The target, a C1q domain-containing protein from Phytophthora: MAYTFDLDPVSAERIEELESKLRDQQNEVTRMSRVESKLQEELTRLKAELEAAQVVSFIQLEATGANGLSWLCWKGTESDDFKVTGANSVVKVRRPGVYRVVAFVSCLSSNYRHTVDLLKKGISIQSAWCNNARGHYTTTPLGLTTRLLAGDVLSVKCHATTSGTSYLSIERLGN

The starting nanobody: QVQLQESGGGLVQAGGSLRLSCAASGNTFRTDAYGWYRQAPGKEREFVAAIDNDGKTGYADSVKGRFTISRDNAKNTVYLQMNSLKPEDTAVYYCASYLGDYWGQGTQVTVSS

In silico complex, binder last:
């Protein structure tokens, strides 16, 4: 006995409805897969950007003199992350982040109120006394950890006569 | 961004005077420091005078007592008054922003004997 493949009209209509829903679900899975692929690409890109943002870099500079505003004039090797500018009196950072700044300023003080100042954008963010009542050489340390923005500039002002070699180290610790 | 435009250069006889102007554009004039530099033919650029945002000034020894640097924060302008000019003052004079890292194009000053 052969069975017919004819379905009653209600069953045939129900099968068509289920086939349409399956097709819609398959299309949705396809769309979701494409979204997932794009999100994975974005995650990969963001991970690479995060690693680049965490690059540690530094510069070490020396000064044997100052300009007419008593700002130390730096010499040393520039890098991709640090530029010496302002007629060698200013160090510009190119990356935002947290920085350690250390200076040893060599000076000869004849006034007990002389200071050495670390300037950020021309404004003192740390001062230290450069006192020597006998006019002998002294080395005055400055040091802090601070957040800098891209394009921020640092300078060091010595109110006493500079003498000998001063040192500046700037290290990017991370974002 | 900051731009610097010098003016006021020219030819003058020894003993004469000139006033150079440096007009700065941008919003950062009041917090910056400015300097005048000069370069004679065949020589390196040399410092002449500087002024900080508080009006403190500094001069090269060769120009002390003859040159005066000043600033006008309302006009965003730095001036160099040059008196008792000598032939050795002949140079191109440049204005520079210390924190902004900008230089002007320069203005020629020629002092004839």
């Amino acid at each position: 006995m052969a069975y017919t493949f004819d379905l009653d009209p209600v069953s045939a209509e129900r099968i068509e409805e289920l086939e349409s829903k399956l097709r819609d679900q398959q299309n949705e899975v396809t769309r979701m897969s494409r979204v997932e692929s794009k999100l994975q690409e974005e995650l990969t890109r963001l991970k690479a950007e995060l690693e680049a943002a965490q690059v540690v870099s530094f510069i070490q500079l020396e000064a044997t003199g100052a300009n007419g505003l008593s700002w130390l004039c730096w010499k040393g090797t520039e890098s991709d992350d640090f530029k010496v500018t302002g007629a060698n009196s200013v160090v510009k950072v190119r990356r935002p982040g947290v920085y350690r700044v250390v200076a040893f300023v060599s000076c000869l003080s004849s006034n007990y109120r002389h200071t050495v100042d670390l300037l950020k954008k021309g404004i003192s963010i740390q001062s230290a006394w450069c006192n020597n009542a006998r006019g002998h050489y002294t080395t005055t340390p400055l040091g802090l950890t601070t957040r800098l923005l891209a394009g921020d500039v640092l300078s060091v002002k010595c109110h006493a006569t500079t003498s000998g070699t001063s040192y500046l180290s700037i290290e990017r610790l991370g974002n | 961004q900051v731009q610097l435009q010098e003016s006021g250069g020219g030819l003058v006889q020894a003993g004469g005077s000139l006033r150079l102007s440096c007009a700065a554009s941008g919003n950062t004039f009041r917090t910056d420091a400015y300097g005048w530099y000069r370069q004679a033919p065949g020589k390196e650029r040399e410092f002449v005078a500087a002024i900080d945002n508080d009006g403190k000034t500094g001069y090269a020894d060769s120009v002390k007592g003859r040159f005066t640097i000043s600033r006008d924060n309302a006009k965003n302008t730095v001036y160099l008054q040059m008196n008792s000019l000598k032939p050795e003052d002949t140079a191109v004079y440049y204005c520079a922003s210390y924190l902004g890292d900008y230089w002007g194009q320069g203005t020629q000053v020629t002092v004839s004997s």

Residues are numbered sequentially along each chain, not by an antibody scheme. The site comprised target strand residues such as Lys83, Thr85 and Val153, and loop residues including Gly68, Leu69, Trp71 and Lys121. At the start, the binder's Tyr98 lay against target Leu69 and Trp71, and its Asp101 formed a salt bridge with target Lys83. Nothing was measured: all structures and binding effects were computed.

The first round changed aspartate 54 to asparagine and leucine 99 to tyrosine, and the variant was predicted to bind better. Asn54 only grazed target Gly122. Tyr99, in CDR3, kept leucine's contacts with target Trp71, Lys121 and Val153, reached Val90, and added hydrogen bonds to Lys92 and the Gly122 backbone. A ring with a polar tip plausibly suited this partly hydrophobic surface, though neither mutation was tested alone. Both entered the parent sequence, the best design so far.

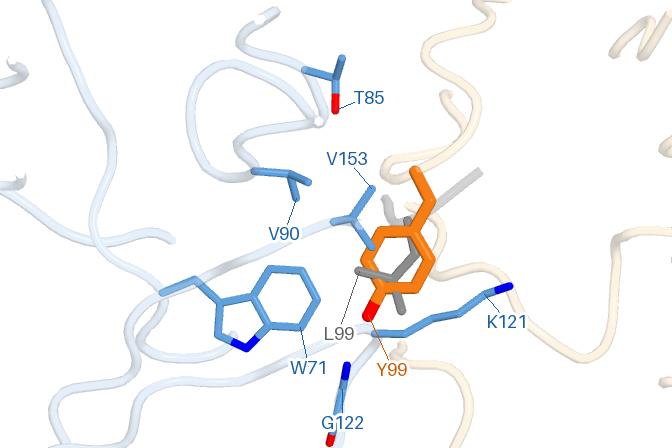
Leucine 99 to tyrosine near target Trp71, Val90 and Gly122, with the old side chain gray, the new one orange and target residues blue. The close-ups each come from a single predicted structure, whose polar contacts are dashed; the text counts only contacts that most of the models share.

Isoleucine 51 to aspartate with tyrosine 99 to tryptophan made predicted binding far worse. Trp99 covered the same surface without tyrosine's hydrogen bonds, while Asp51 lost a faint contact with target Leu69. Charge at a normally inward-facing position may also have strained the nanobody.

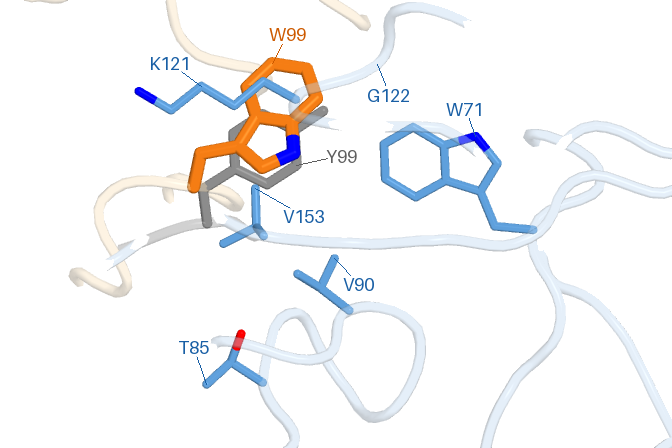
Tyrosine 99 to tryptophan near target Trp71, Val90 and Val153.

Alanine 50 to proline and tyrosine 99 to histidine were together predicted to bind much worse, with no reliable placement on the target. Ala50 had rested on target Leu69, and proline could have distorted its strand.

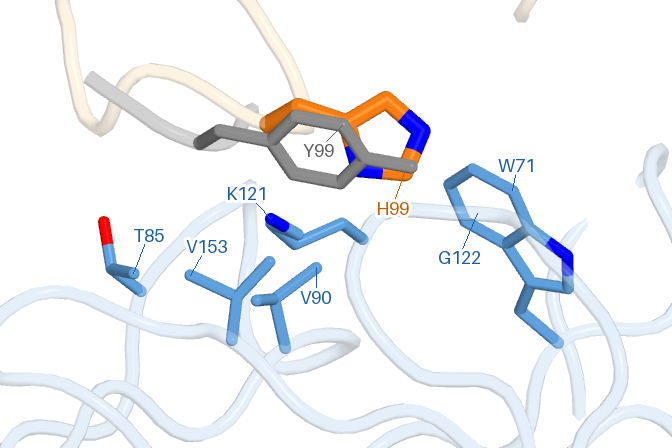
Tyrosine 99 to histidine near target Trp71, Lys121 and Val153.

With glycine 55 to aspartate and tyrosine 98 to phenylalanine, the model predicted better binding. Position 55 made no lasting contact either way. Phe98 lost target Leu69 but kept Trp71 and the backbone hydrogen bonds with Thr85 and Gly86, suggesting the hydroxyl was dispensable. Elsewhere, binder Phe47 reached target Asn67, Asp52 met Trp71, and Asn54 bonded to the Gly122 backbone. Both mutations were kept.

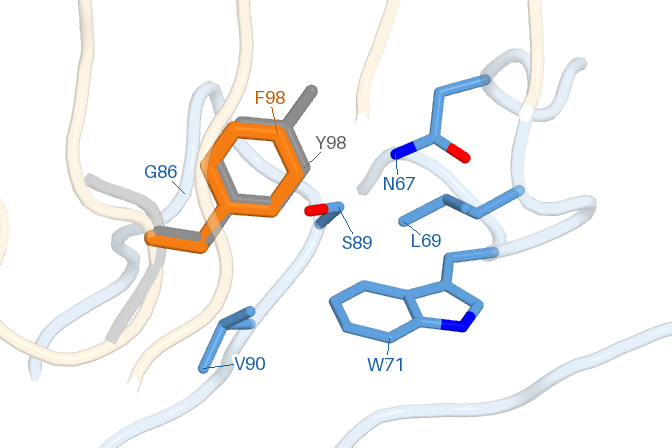
Tyrosine 98 to phenylalanine near target Leu69, Trp71 and Gly86.

Glycine 100 to aspartate, alone, was predicted to bind better and joined the parent sequence. Both residues only brushed target Lys92, so the contacts did not explain the gain; attraction to that positive charge is one possibility.

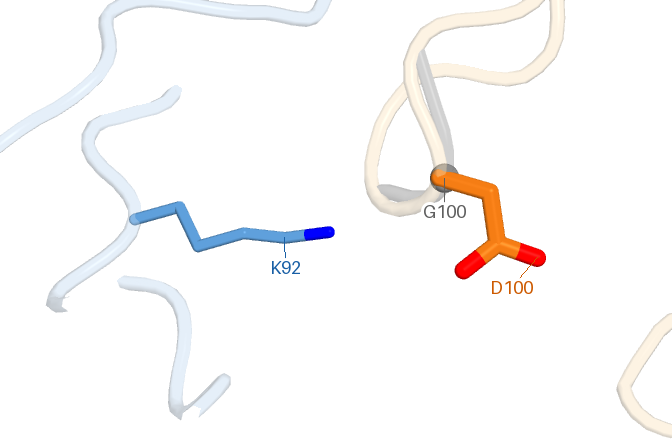
Glycine 100 to aspartate beside target Lys92.

Asparagine 54 to arginine plus glycine 58 to arginine sharply worsened predicted binding and left no dependable pose. Asn54 had bonded to target Gly122, and Gly58 had skimmed Gly68 and Leu69. Long, positive side chains may have fitted poorly near this lysine-rich site.

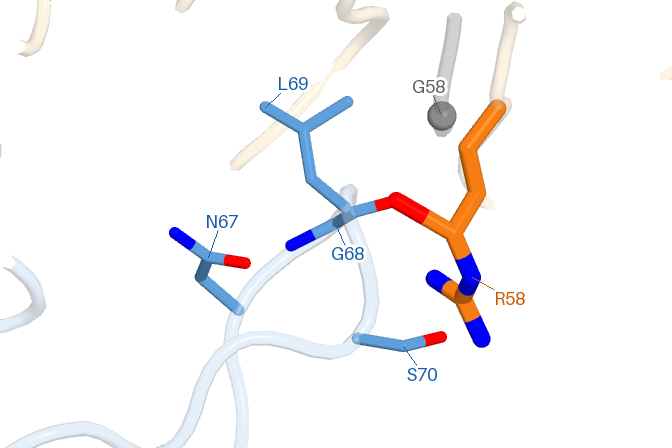
Glycine 58 to arginine near target Gly68 and Leu69.

The next round, asparagine 53 to tyrosine with glycine 58 to glutamine, was predicted to bind far worse. Tyr53 traded a hydrogen bond to the target's Lys121 backbone for packing against Trp71 and Gly122. Gln58 bonded to target Gly68, but the binder's framework residues Tyr37 and Phe47 lost Ala87 and Asn67, respectively. New contacts evidently need not repay lost ones.

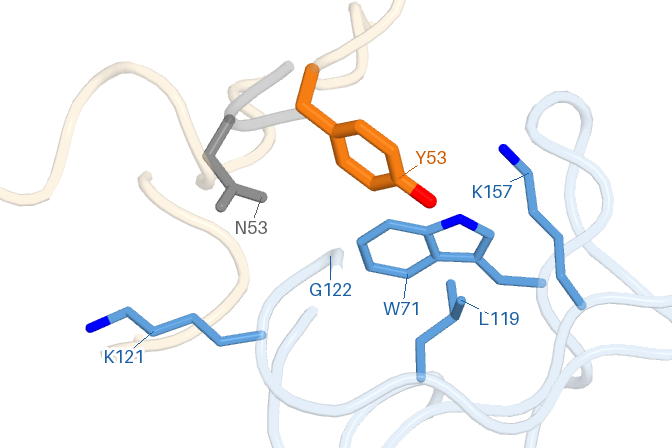
Asparagine 53 to tyrosine near target Trp71, Lys121 and Gly122.

Glycine 58 to asparagine with tyrosine 99 to arginine was also expected to bind much worse, and its position was uncertain. Arginine replaced a well-packed ring with positive charge near target Lys92 and Lys121, which could have repelled it.

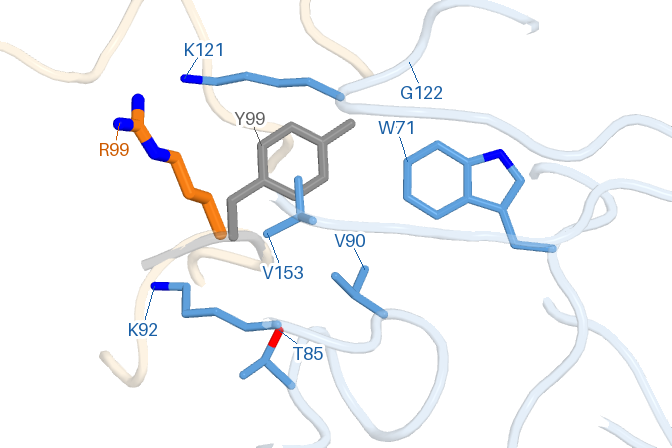
Tyrosine 99 to arginine, overlaid on the parent's pose, near target Trp71, Lys92 and Lys121.

For threonine 31 to serine and glycine 58 to lysine, predicted binding fell steeply and no convincing complex emerged. Thr31, in CDR1, had hardly reached target Lys121, making crowding at 58 the likelier, though unproven, cause.

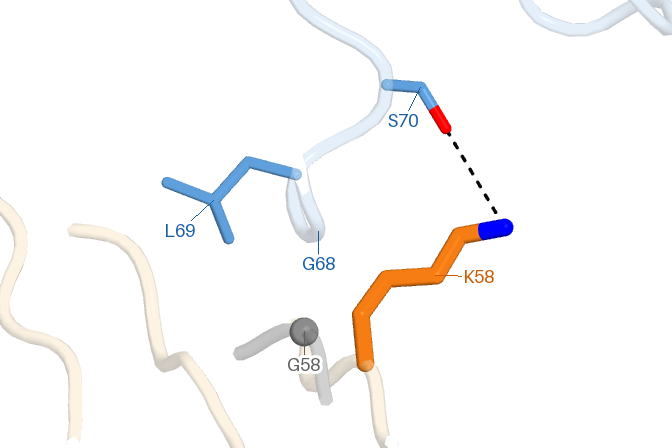
Glycine 58 to lysine near target Gly68 and Leu69.

Glycine 58 to proline with phenylalanine 98 to tyrosine gave far worse predicted binding. Pro58 pressed against target Gly68 and Leu69, and Tyr98 regained Leu69 but lost its bond to Thr85. Binder Tyr37 and Phe47 again lost contacts. Earlier parents had tolerated Tyr98, so suspicion fell mainly on proline.

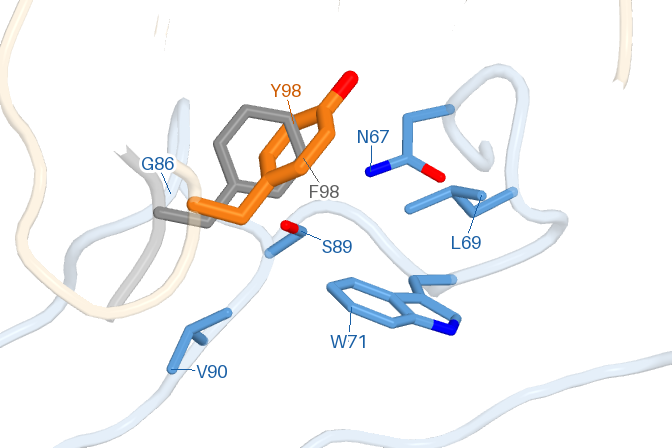
Phenylalanine 98 to tyrosine near target Leu69, Trp71 and Gly86.

Threonine 57 to tyrosine and aspartate 101 to lysine were predicted to bind much worse, without a trustworthy pose. Thr57 had only grazed target Leu69, whereas Asp101 had paired with Lys83. Reversing that charge probably turned attraction into repulsion.

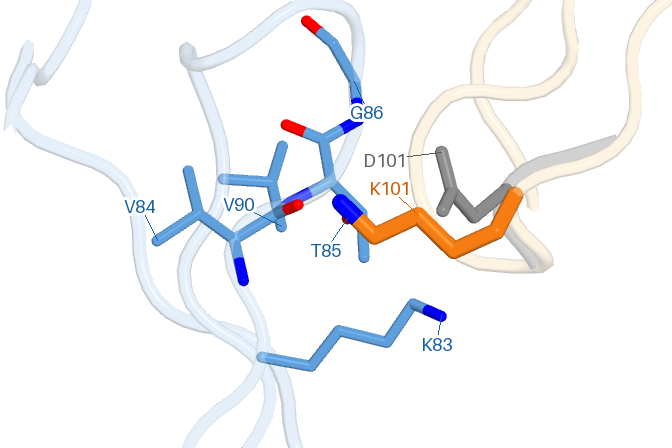
Aspartate 101 to lysine, overlaid on the parent's pose, near target Lys83 and Thr85.

Combining glycine 58 to threonine with tyrosine 99 to leucine made the prediction far worse. Leu99 kept the packing but not tyrosine's hydrogen bonds. Thr58 met target Gly68 and Leu69, while binder Phe47 left Asn67 and Gly68, as though the added bulk had wedged the framework away.

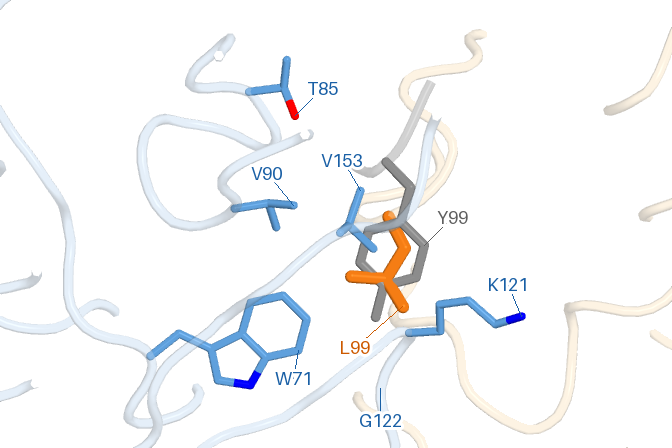
Tyrosine 99 to leucine near target Trp71, Val90 and Val153.

Tyrosine 99 to glutamine with aspartate 101 to tyrosine was predicted to bind far worse and could not be placed reliably. The pair removed both the ring against target Trp71 and the charge facing Lys83; either loss might have sufficed.

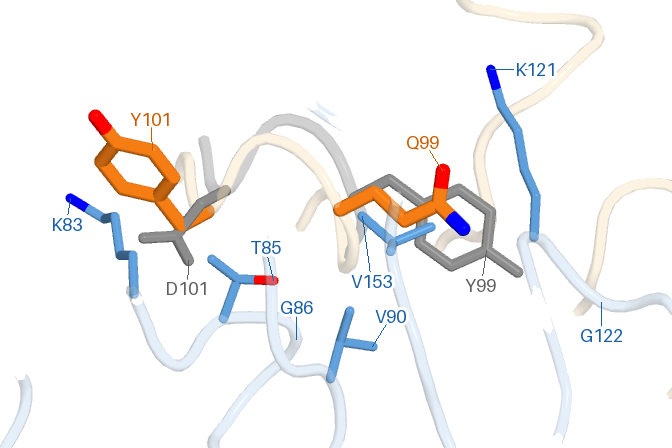
Tyrosine 99 to glutamine and aspartate 101 to tyrosine, overlaid on the parent's pose, near target Lys83, Val90 and Lys121.

Tyrosine 99 to histidine, this time alone, was predicted to bind much worse. The smaller ring kept target Lys121 and Val153 but lost Trp71, Val90 and the hydrogen bonds. New salt bridges from binder Asp52 to target Lys157 and Asp100 to Lys92 did not compensate. Tyrosine's reach and hydroxyl both seemed to matter.

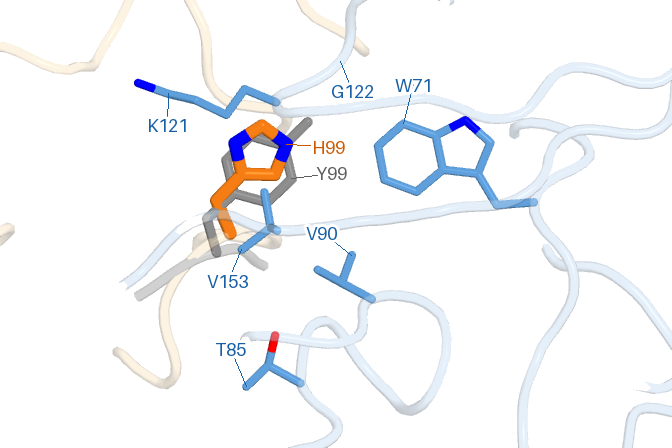
Tyrosine 99 to histidine near target Trp71, Val90 and Gly122.

Alanine 33 to methionine with aspartate 52 to serine caused a large drop in predicted binding. Met33 added target Leu69 to its Trp71 contact, but Ser52 lost Trp71. Binder Asn53 and Asn54 also lost their hydrogen bonds, suggesting that CDR2 had shifted.

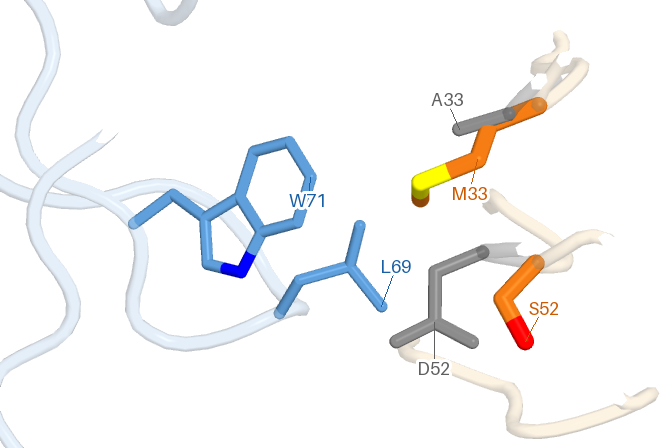
Alanine 33 to methionine and aspartate 52 to serine near target Leu69 and Trp71.

Lysine 56 to methionine left predicted binding about the same. Either side chain scarcely reached target Leu69, and the parent sequence stood.

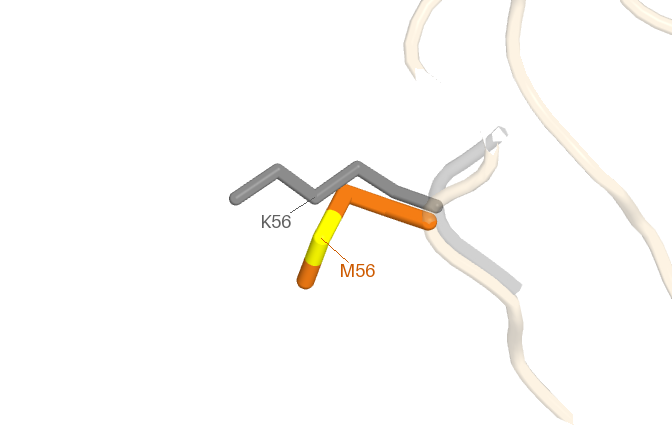
Lysine 56 to methionine, with no target residue close enough to draw.

Lysine 56 to arginine likewise made little predicted difference and was not kept. Arg56 approached the like-charged target Lys157 at no evident cost, consistent with a peripheral position.

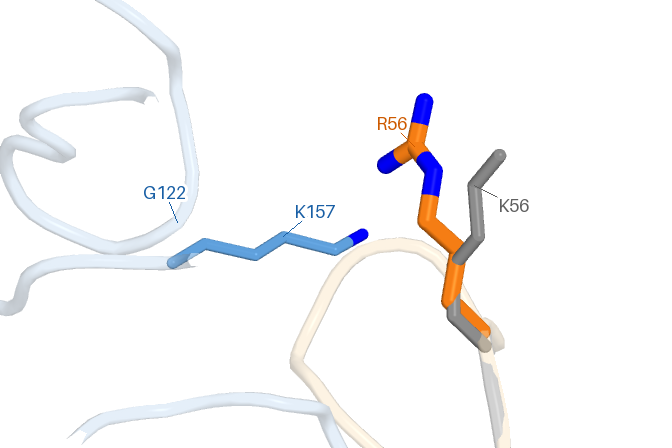
Lysine 56 to arginine near target Gly122 and Lys157.

Aspartate 52 to glutamate with tyrosine 59 to isoleucine was predicted to bind about as well as the parent sequence, which was retained. Glu52 gained target Leu69 and a salt bridge with Lys157, perhaps offsetting the lost hydrogen bonds of binder Asn53 and Asn54. Position 59 still only brushed target Gly68.

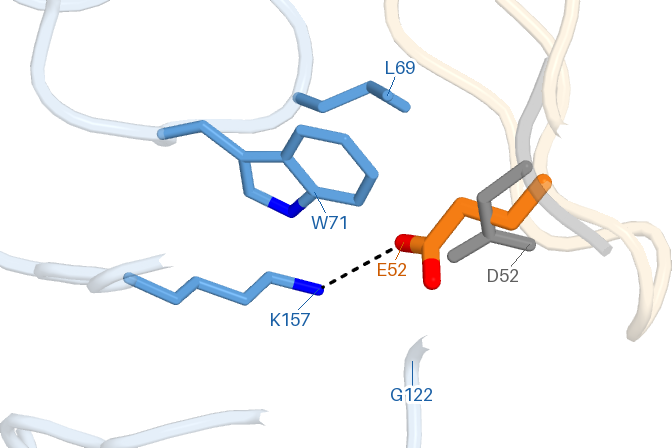
Aspartate 52 to glutamate near target Leu69, Trp71 and Lys157.

The best design came from the fifth round and carried Asn54, Asp55, Phe98, Tyr99 and Asp100. It was predicted to bind far better than the starting nanobody, with a confidently modelled interface.

Its sequence: QVQLQESGGGLVQAGGSLRLSCAASGNTFRTDAYGWYRQAPGKEREFVAAIDNNDKTGYADSVKGRFTISRDNAKNTVYLQMNSLKPEDTAVYYCASFYDDYWGQGTQVTVSS

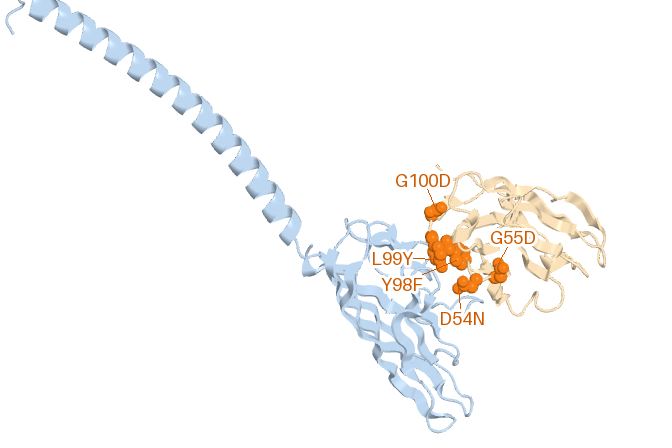
The final complex, with the target pale blue, the binder pale orange and side chains that differ from the start as orange spheres.

The predictions favored a binder that surrounded target Trp71 with Ala33, Asp52, Phe98 and Tyr99. The clearest preference was tyrosine at 99, combining packing with hydrogen bonds. The favored design also had an aromatic ring at 98, acidic residues at 100 and 101 near target Lys92 and Lys83, and asparagines at 53 and 54 bonding to the Lys121 and Gly122 backbone. Its small Ala50 rested on target Leu69, while framework Tyr37, Phe47 and Trp103 covered target Ala87, Asn67 and Gly68. Position 56 tolerated change.

The predictions argued against replacing Tyr99, removing the negative charge at 101, or putting any side chain at 58, although the last two were only tried alongside other mutations. Extra packing or salt bridges brought no predicted gain when they came at the expense of the existing hydrogen bonds and framework contacts.